User: The target is BetI, an HTH-type transcriptional regulator from Roseibium, and the binder is a nanobody. How does the starting design sit?

Target: MPKIGMEAERRRSLISATVDAIHECGYCDITMAQIARRAGVSGGLVHHYFGSKDQLLAATMRHLLKDLGDGIRERLSAAETPRERISAIIKGNFGGGQFQPAVIAAWLAFYVQSRTTQSNARLLQIYSARLTSNLTYNLRHFLKQNDASRVAEGIASMIDGVWIRQALRGKKVNRDDAVAMVEDYVDAQISHLTSTPPSALEQDKRSK

Starting nanobody: EVQLVESGGGLVQAGGSLRLSCVASGIGAGLKLMAWYRQPPGNERDWVATIFRETGNYADSVKGRFTVSRDNAKNTLYLQMNSLEPEDTATYYCWDIRRYIWGQGTLVTVSS

Predicted complex (target, then binder):
């Protein structure tokens, strides 16, 4: 039985090979044998760790989501205010390796497969729900619950749309513009919606 | 270390006007998303106005009477208060929403 470090190393190598294979060949055309060759291991070993191509894609996406989440958590540790936490989430979604060509290809393959593979759809749903929950929690410092939820969904939608447009253009990626576009939306929504009393004022009405 | 200091409060008769100032110090990036709140005696803080870029939004109770503005060169937020009423009596606070920093307040008393 391999030691924990050796097993983790082999899993990491297979995940890296999968991302590269998707980039070079497209998800539909890759095989477990091609992934095994890129990783320098047998096809039997790939089936041992993952079982199937779809399961390997799911494991690959869990790894990419973990890397994304780690980058966001690192930025959150430096944030001192609710508004700074919202900025940390926005910046994290445009940071790290999110614009590496292989990572872009992997995300696009994952989105397509999530339409037909229930395990991939669930993984995306969990990520999306966590994102909007974190945004809503911080927005509630400025906005009533219903407004905070709607604005959180708007932020998440804008992150996805801005990311796709930057990722698929033939021009140099501009992370600062991507972040600024979403930041301006946040501030405009807070400015517009503070005309409604915050939820804290409604809670204070309960005093006897 | 950013600090907000309000000034311009005082005693004024109903129908009068005051201009409040909120001077920000220790700011490198300027004022972007700012608000005025007020706390009437014995009550909780109420929202008065918010400014983002050049657009102000106002509570219904002050629309048409109060105007929020800023001077980027002086890092100063203003609240022009006209046609003051006794119910406008409160301690007025400025708030830097992005930095989550409140000023210490300036008292406005409107006598009948």

Expert: All structures and binding outcomes here are computed, not measured. Numbering is sequential along each chain, not by an antibody scheme.

The nanobody lies across a target helix, with Leu33 of CDR1 against the target's Asp187, Ile190 and Ser191. In CDR2, Phe52 covers the target's Asp187, Ala188 and Ser191, while Arg53 pairs with Asp184. In CDR3, Arg98 reaches the target's Glu183 and Asp187, and Ile97 and Tyr100 meet Phe142.

User: With F52H and R98I, does it hold the target as well as before?

Expert: No, it is predicted to hold less well. His52 keeps phenylalanine's contacts, but uncharged Ile98 loses the salt bridges to the target's Glu183 and Asp187. The binder's Asn57 also loses its hydrogen bond to the target's Ser191 backbone. Either replacement could be responsible.

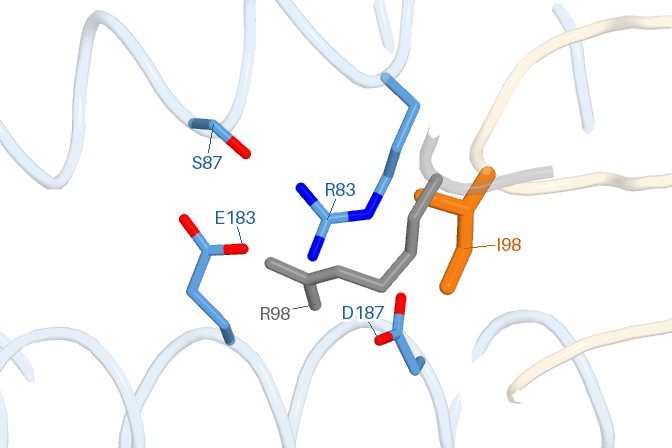
R98I near the target's Arg83, Glu183 and Asp187, with the old side chain gray, the new one orange and target residues blue. Each close-up shows one of several predicted models, with close polar atoms joined by dashes; only those that persist from model to model count as bonds in the text.

User: Would the nanobody bind better or worse after F52N?

Expert: Worse, by prediction. Asparagine still touches the target's Asp187 but leaves Ala188 and Ser191, and Asn57 again loses that backbone bond. The new side chain is probably too small to cover this stretch of helix.

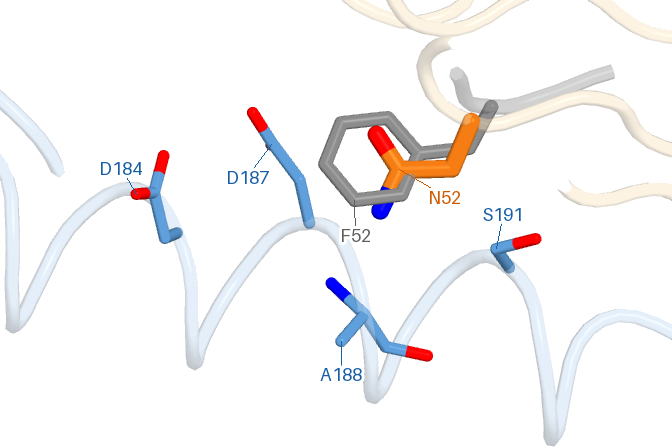
F52N near the target's Asp187, Ala188 and Ser191.

User: Is L33N with F52H a gain or a loss?

Expert: A large predicted loss. The binder no longer settles into a reliable position, so there are no new contacts to read. Both replacements put polar groups where hydrophobic ones lay against the helix, but this design cannot separate their effects.

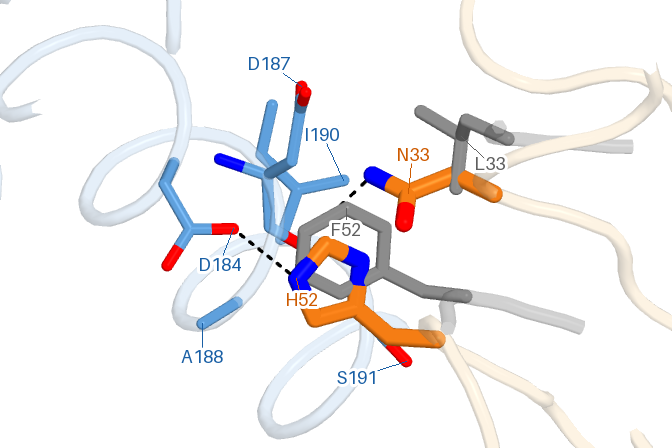
L33N and F52H near the target's Asp187, Ala188, Ile190 and Ser191.

User: Summarise the consequence of R53Y.

Expert: Reduced binding is expected. The salt bridge to the target's Asp184 becomes a hydrogen bond. The binder's Lys32 now pairs with that aspartate, apparently without making up for the arginine.

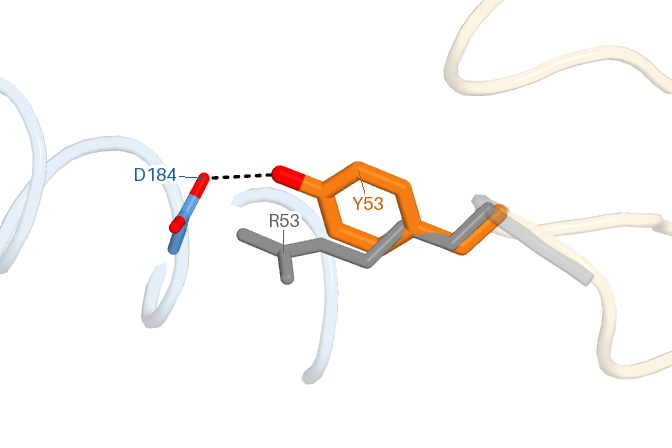
R53Y near the target's Asp184.

User: Tell me if L33N alone compromises binding.

Expert: Yes, severely in the prediction, with no dependable placement. This replacement is therefore damaging even without F52H. Leucine's nonpolar contact with the target's Ile190 is probably something an amide cannot supply.

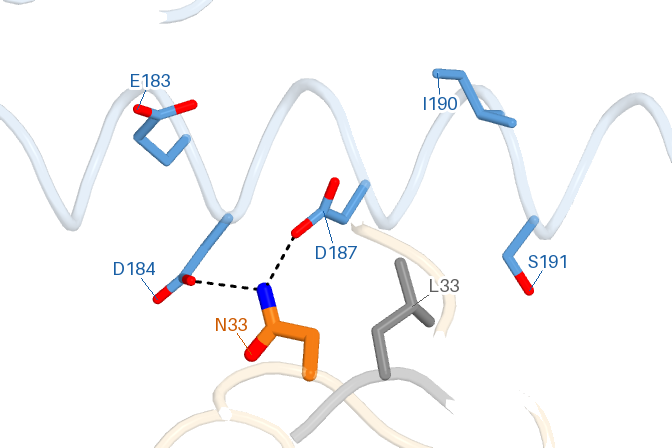
L33N near the target's Asp187, Ile190 and Ser191.

User: Does the L33H variant hold on as well as the working design?

Expert: No, its predicted hold is far weaker, and where it sits is uncertain. A flat, polar ring seems a poor substitute for leucine between the target's Asp187, Ile190 and Ser191.

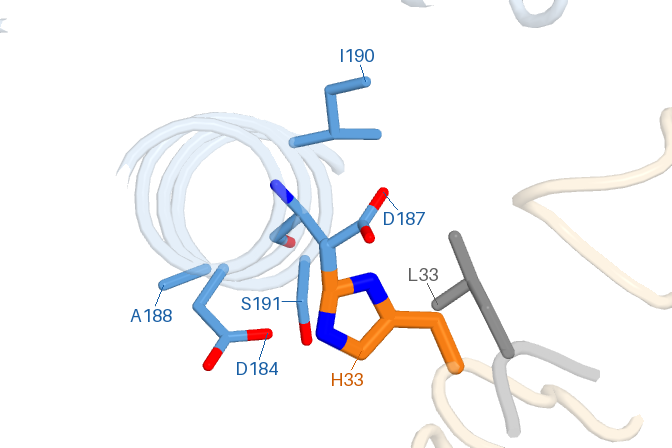
L33H near the target's Asp187, Ile190 and Ser191.

User: Better or worse after L33F?

Expert: Much worse as modelled, again without a trustworthy binding position. Phenylalanine is hydrophobic, so polarity cannot be the whole explanation. The space beside the target's Ile190 probably suits leucine's size and branched shape.

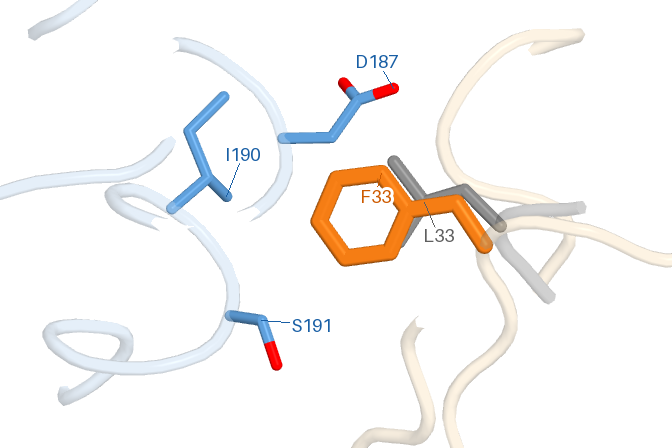
L33F near the target's Asp187, Ile190 and Ser191.

User: Is F52Y a gain or a loss?

Expert: A predicted gain, and it becomes the working design. The ring stays on the target's Asp187 and Ala188, leaves Ser191, and now touches and hydrogen-bonds to Asp184. A hydroxyl is a natural partner for that carboxylate. The binder's Tyr37 also reaches the target's Thr194. Asn57 loses its backbone bond here too, so that bond seems dispensable.

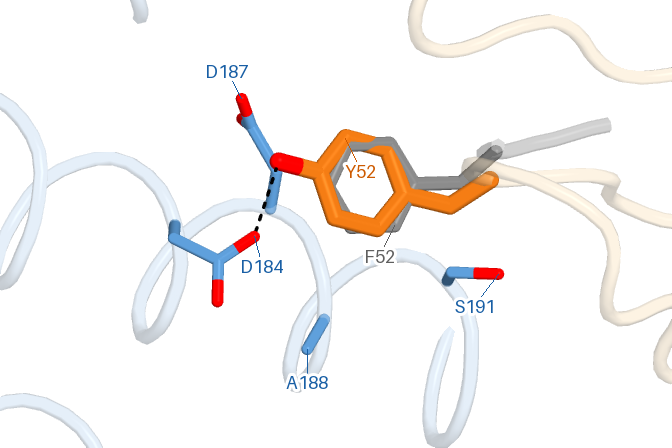
F52Y near the target's Asp184, Asp187 and Ala188.

User: What does Y52W do to binding?

Expert: It lowers predicted binding, so Tyr52 stays. Tryptophan keeps the packing and regains the target's Ser191, but makes no hydrogen bond to Asp184. That bond appears to be worth more than extra surface.

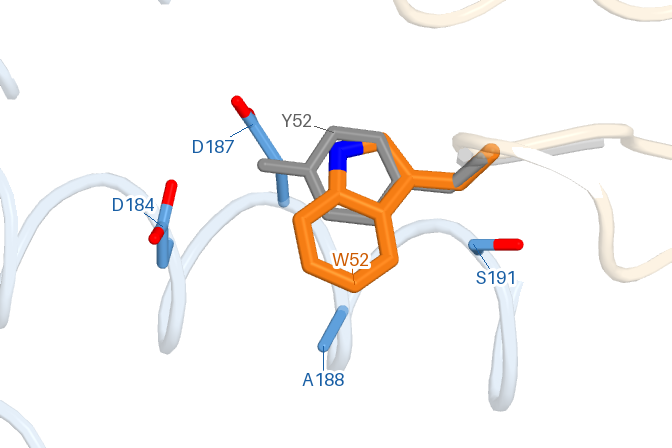
Y52W near the target's Asp184, Asp187, Ala188 and Ser191.

User: Does Y100K compromise binding?

Expert: Yes, predicted binding falls sharply, and no convincing arrangement emerges. Tyr100 rests on the target's Thr81, Pro82, His141 and Phe142. This ring-rich patch probably suits an aromatic face better than a flexible, charged chain.

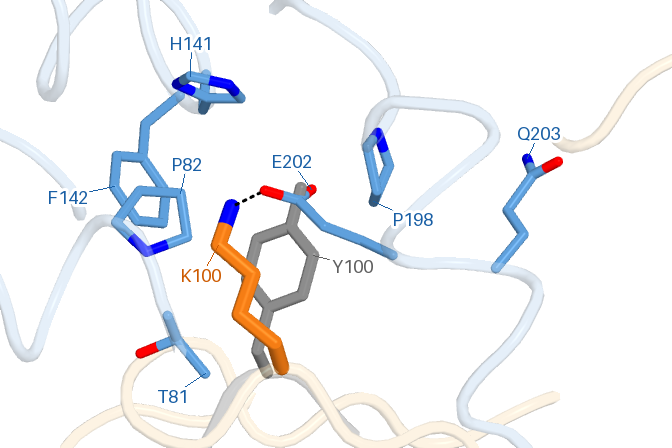
Y100K near the target's Thr81, Pro82, His141 and Phe142.

User: With G30N and R98Y, does it hold on as well as before?

Expert: Yes, and better still in the prediction, so both are carried forward. Arg98 made salt bridges but sat close to the target's positively charged Arg83. Tyr98 removes that repulsion and hydrogen-bonds to Arg83, Glu183 and Asp187, and through backbone to Thr81. Asn57 regains its backbone bond, while the binder's Tyr37 and Trp95 leave the target's Thr194 and Phe142, respectively.

Position 30 in CDR1 has no lasting target contact before or after. That points toward Tyr98, although neither replacement is tried alone.

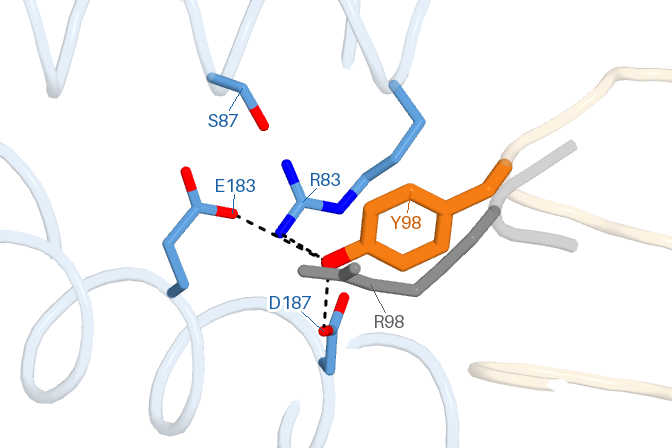
R98Y near the target's Arg83, Glu183 and Asp187.

User: Would the nanobody bind more or less tightly after Y100R?

Expert: Less tightly, going by the prediction. Arginine only grazes the target's His141 and Gln203, abandoning Thr81, Pro82, Phe142 and Asp204. The binder's Leu33, Trp47 and Asn57 also lose some packing, and its Lys32 approaches the like-charged target Arg83. New contacts from Tyr52 and Tyr98 apparently do not compensate.

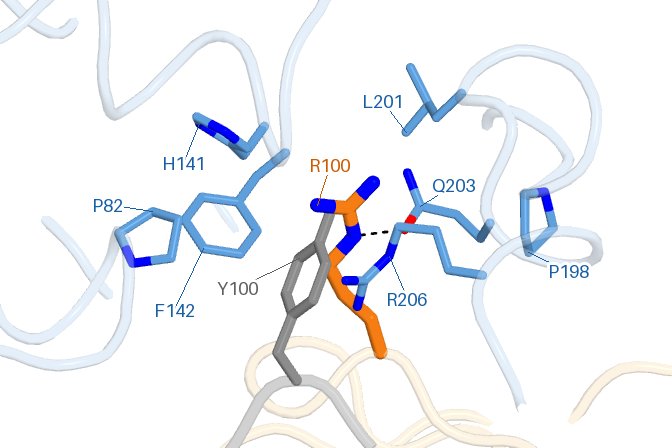
Y100R near the target's Pro82, His141, Phe142 and Gln203.

User: Is L33F a gain or a loss on the current working design?

Expert: A heavy predicted loss, with the placement again unresolved. The replacements adopted elsewhere do not seem to make room for a ring against the target's Asp187, Ile190 and Ser191.

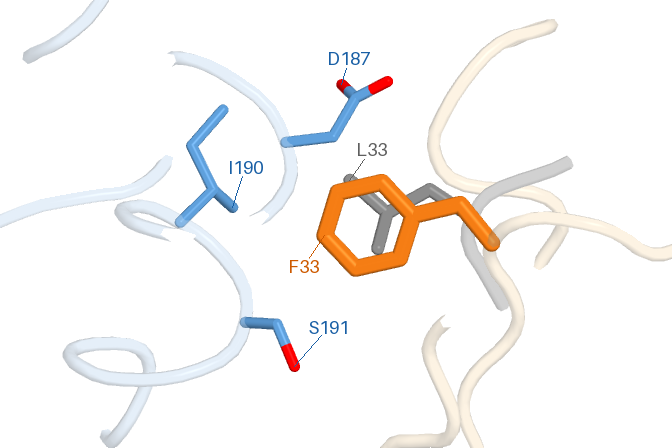
L33F near the target's Asp187, Ile190 and Ser191.

User: Summarise the effect of T50P.

Expert: Greatly reduced binding, as computed. Proline touches the target's Ser191 just as threonine does, so its own contact does not explain the drop. However, the binder's Asn57 loses packing and a hydrogen bond with Ser191, and Tyr98 loses its bond to the target's Glu183, despite added packing by the binder's Arg45 and Trp95. Proline lacks a backbone NH and may distort the strand supporting CDR2.

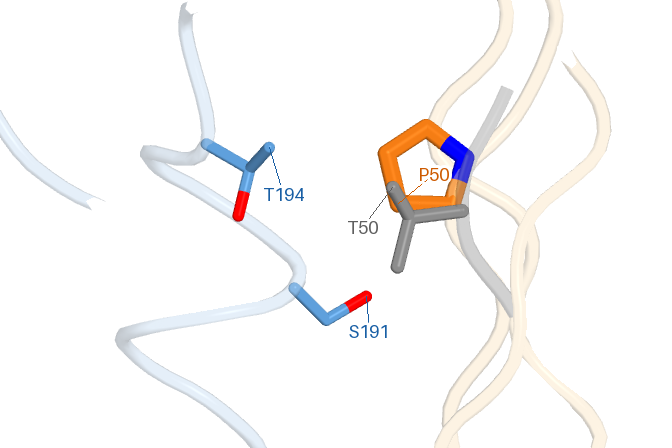
T50P near the target's Ser191 and Thr194.

User: Tell me whether Y100S compromises binding.

Expert: Yes, binding is predicted to weaken. Serine makes no stable contact with the patch around the target's Pro82 and Phe142, and Tyr98 loses its bond to Glu183. Keeping a hydroxyl is not enough; as with lysine and arginine, the missing ring is the likely cause.

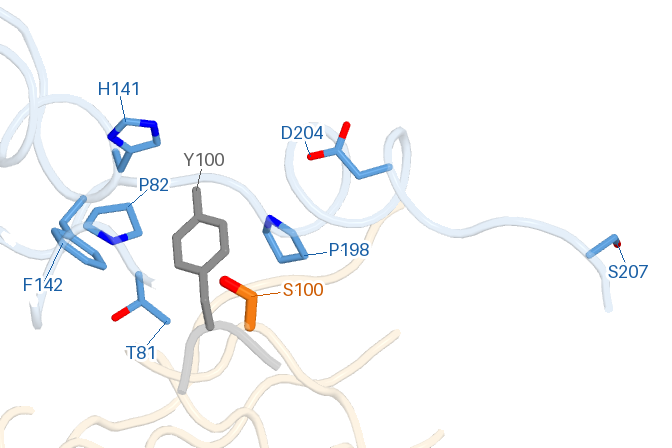
Y100S near the target's Thr81, Pro82, His141 and Phe142.

User: Does it hold on as well with Y52E and Y98F?

Expert: No, the modelled hold is far poorer, with no reliable binding position. Glu52 would bring negative charge beside the target's Asp184 and Asp187, while Phe98 lacks the hydroxyl for bonding around Arg83, Glu183 and Asp187. Either or both may be to blame.

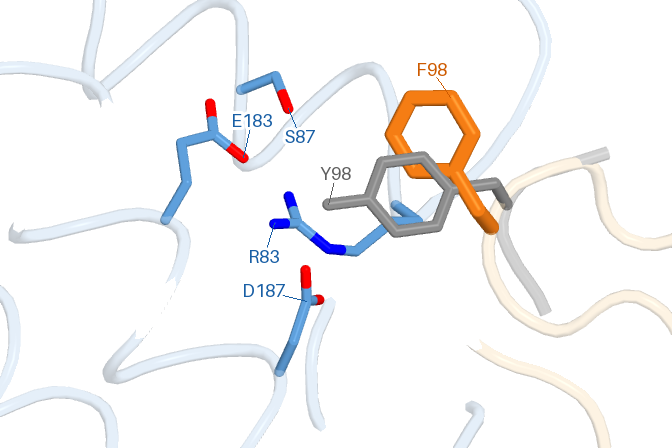
Y98F, laid onto the earlier design's pose, near the target's Arg83, Glu183 and Asp187.

User: Better or worse after I97F?

Expert: Better, according to the prediction, and it is kept. In the working design, Ile97 touches only the target's Phe142, whereas phenylalanine also reaches Ile190 and Thr194. The larger ring probably fills this mostly nonpolar space more fully, even though Asn57 gives up its backbone bond again.

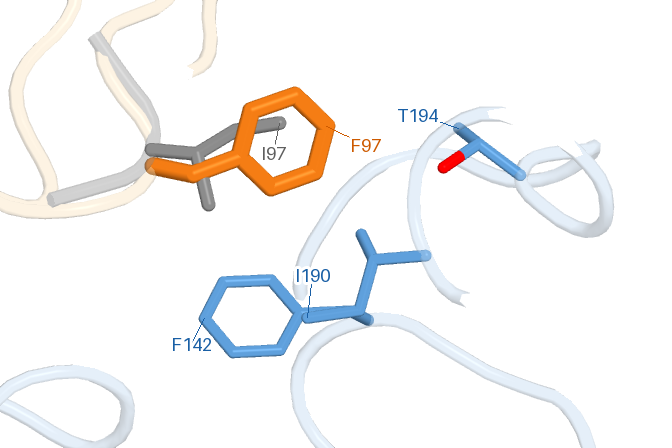
I97F near the target's Phe142, Ile190 and Thr194.

User: Which design is best overall?

Expert: This last one, carrying G30N, F52Y, I97F and R98Y. It is predicted to bind far better than the start, with a confidently modelled interface.

Final nanobody: EVQLVESGGGLVQAGGSLRLSCVASGIGANLKLMAWYRQPPGNERDWVATIYRETGNYADSVKGRFTVSRDNAKNTLYLQMNSLEPEDTATYYCWDFYRYIWGQGTLVTVSS

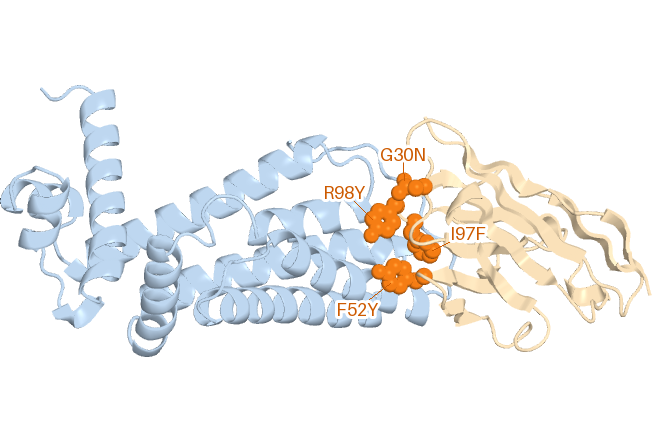
The final complex, with the target pale blue, the binder pale orange and side chains that differ from the start as orange spheres.

User: What does this target want from a binder?

Expert: The predictions favor leucine at binder position 33 against the target's Ile190, and aromatic rings at 97 and 100 around its Phe142. For the charged surface, they favor Tyr52 and Arg53 facing the target's Asp184. Tyr98, adopted alongside Asn30, appears to suit the mixed charges of the target's Arg83, Glu183 and Asp187. The binder's Thr50 and Asn57 meet the target's Ser191, while its Tyr37, Trp47, Trp95 and Trp102 lie along the target loop from Thr194 to Pro198, though of these only Thr50 is varied.

The predictions disfavor polar or aromatic replacements at 33, proline at 50, asparagine or tryptophan at 52, tyrosine at 53, and small or positively charged side chains at 100.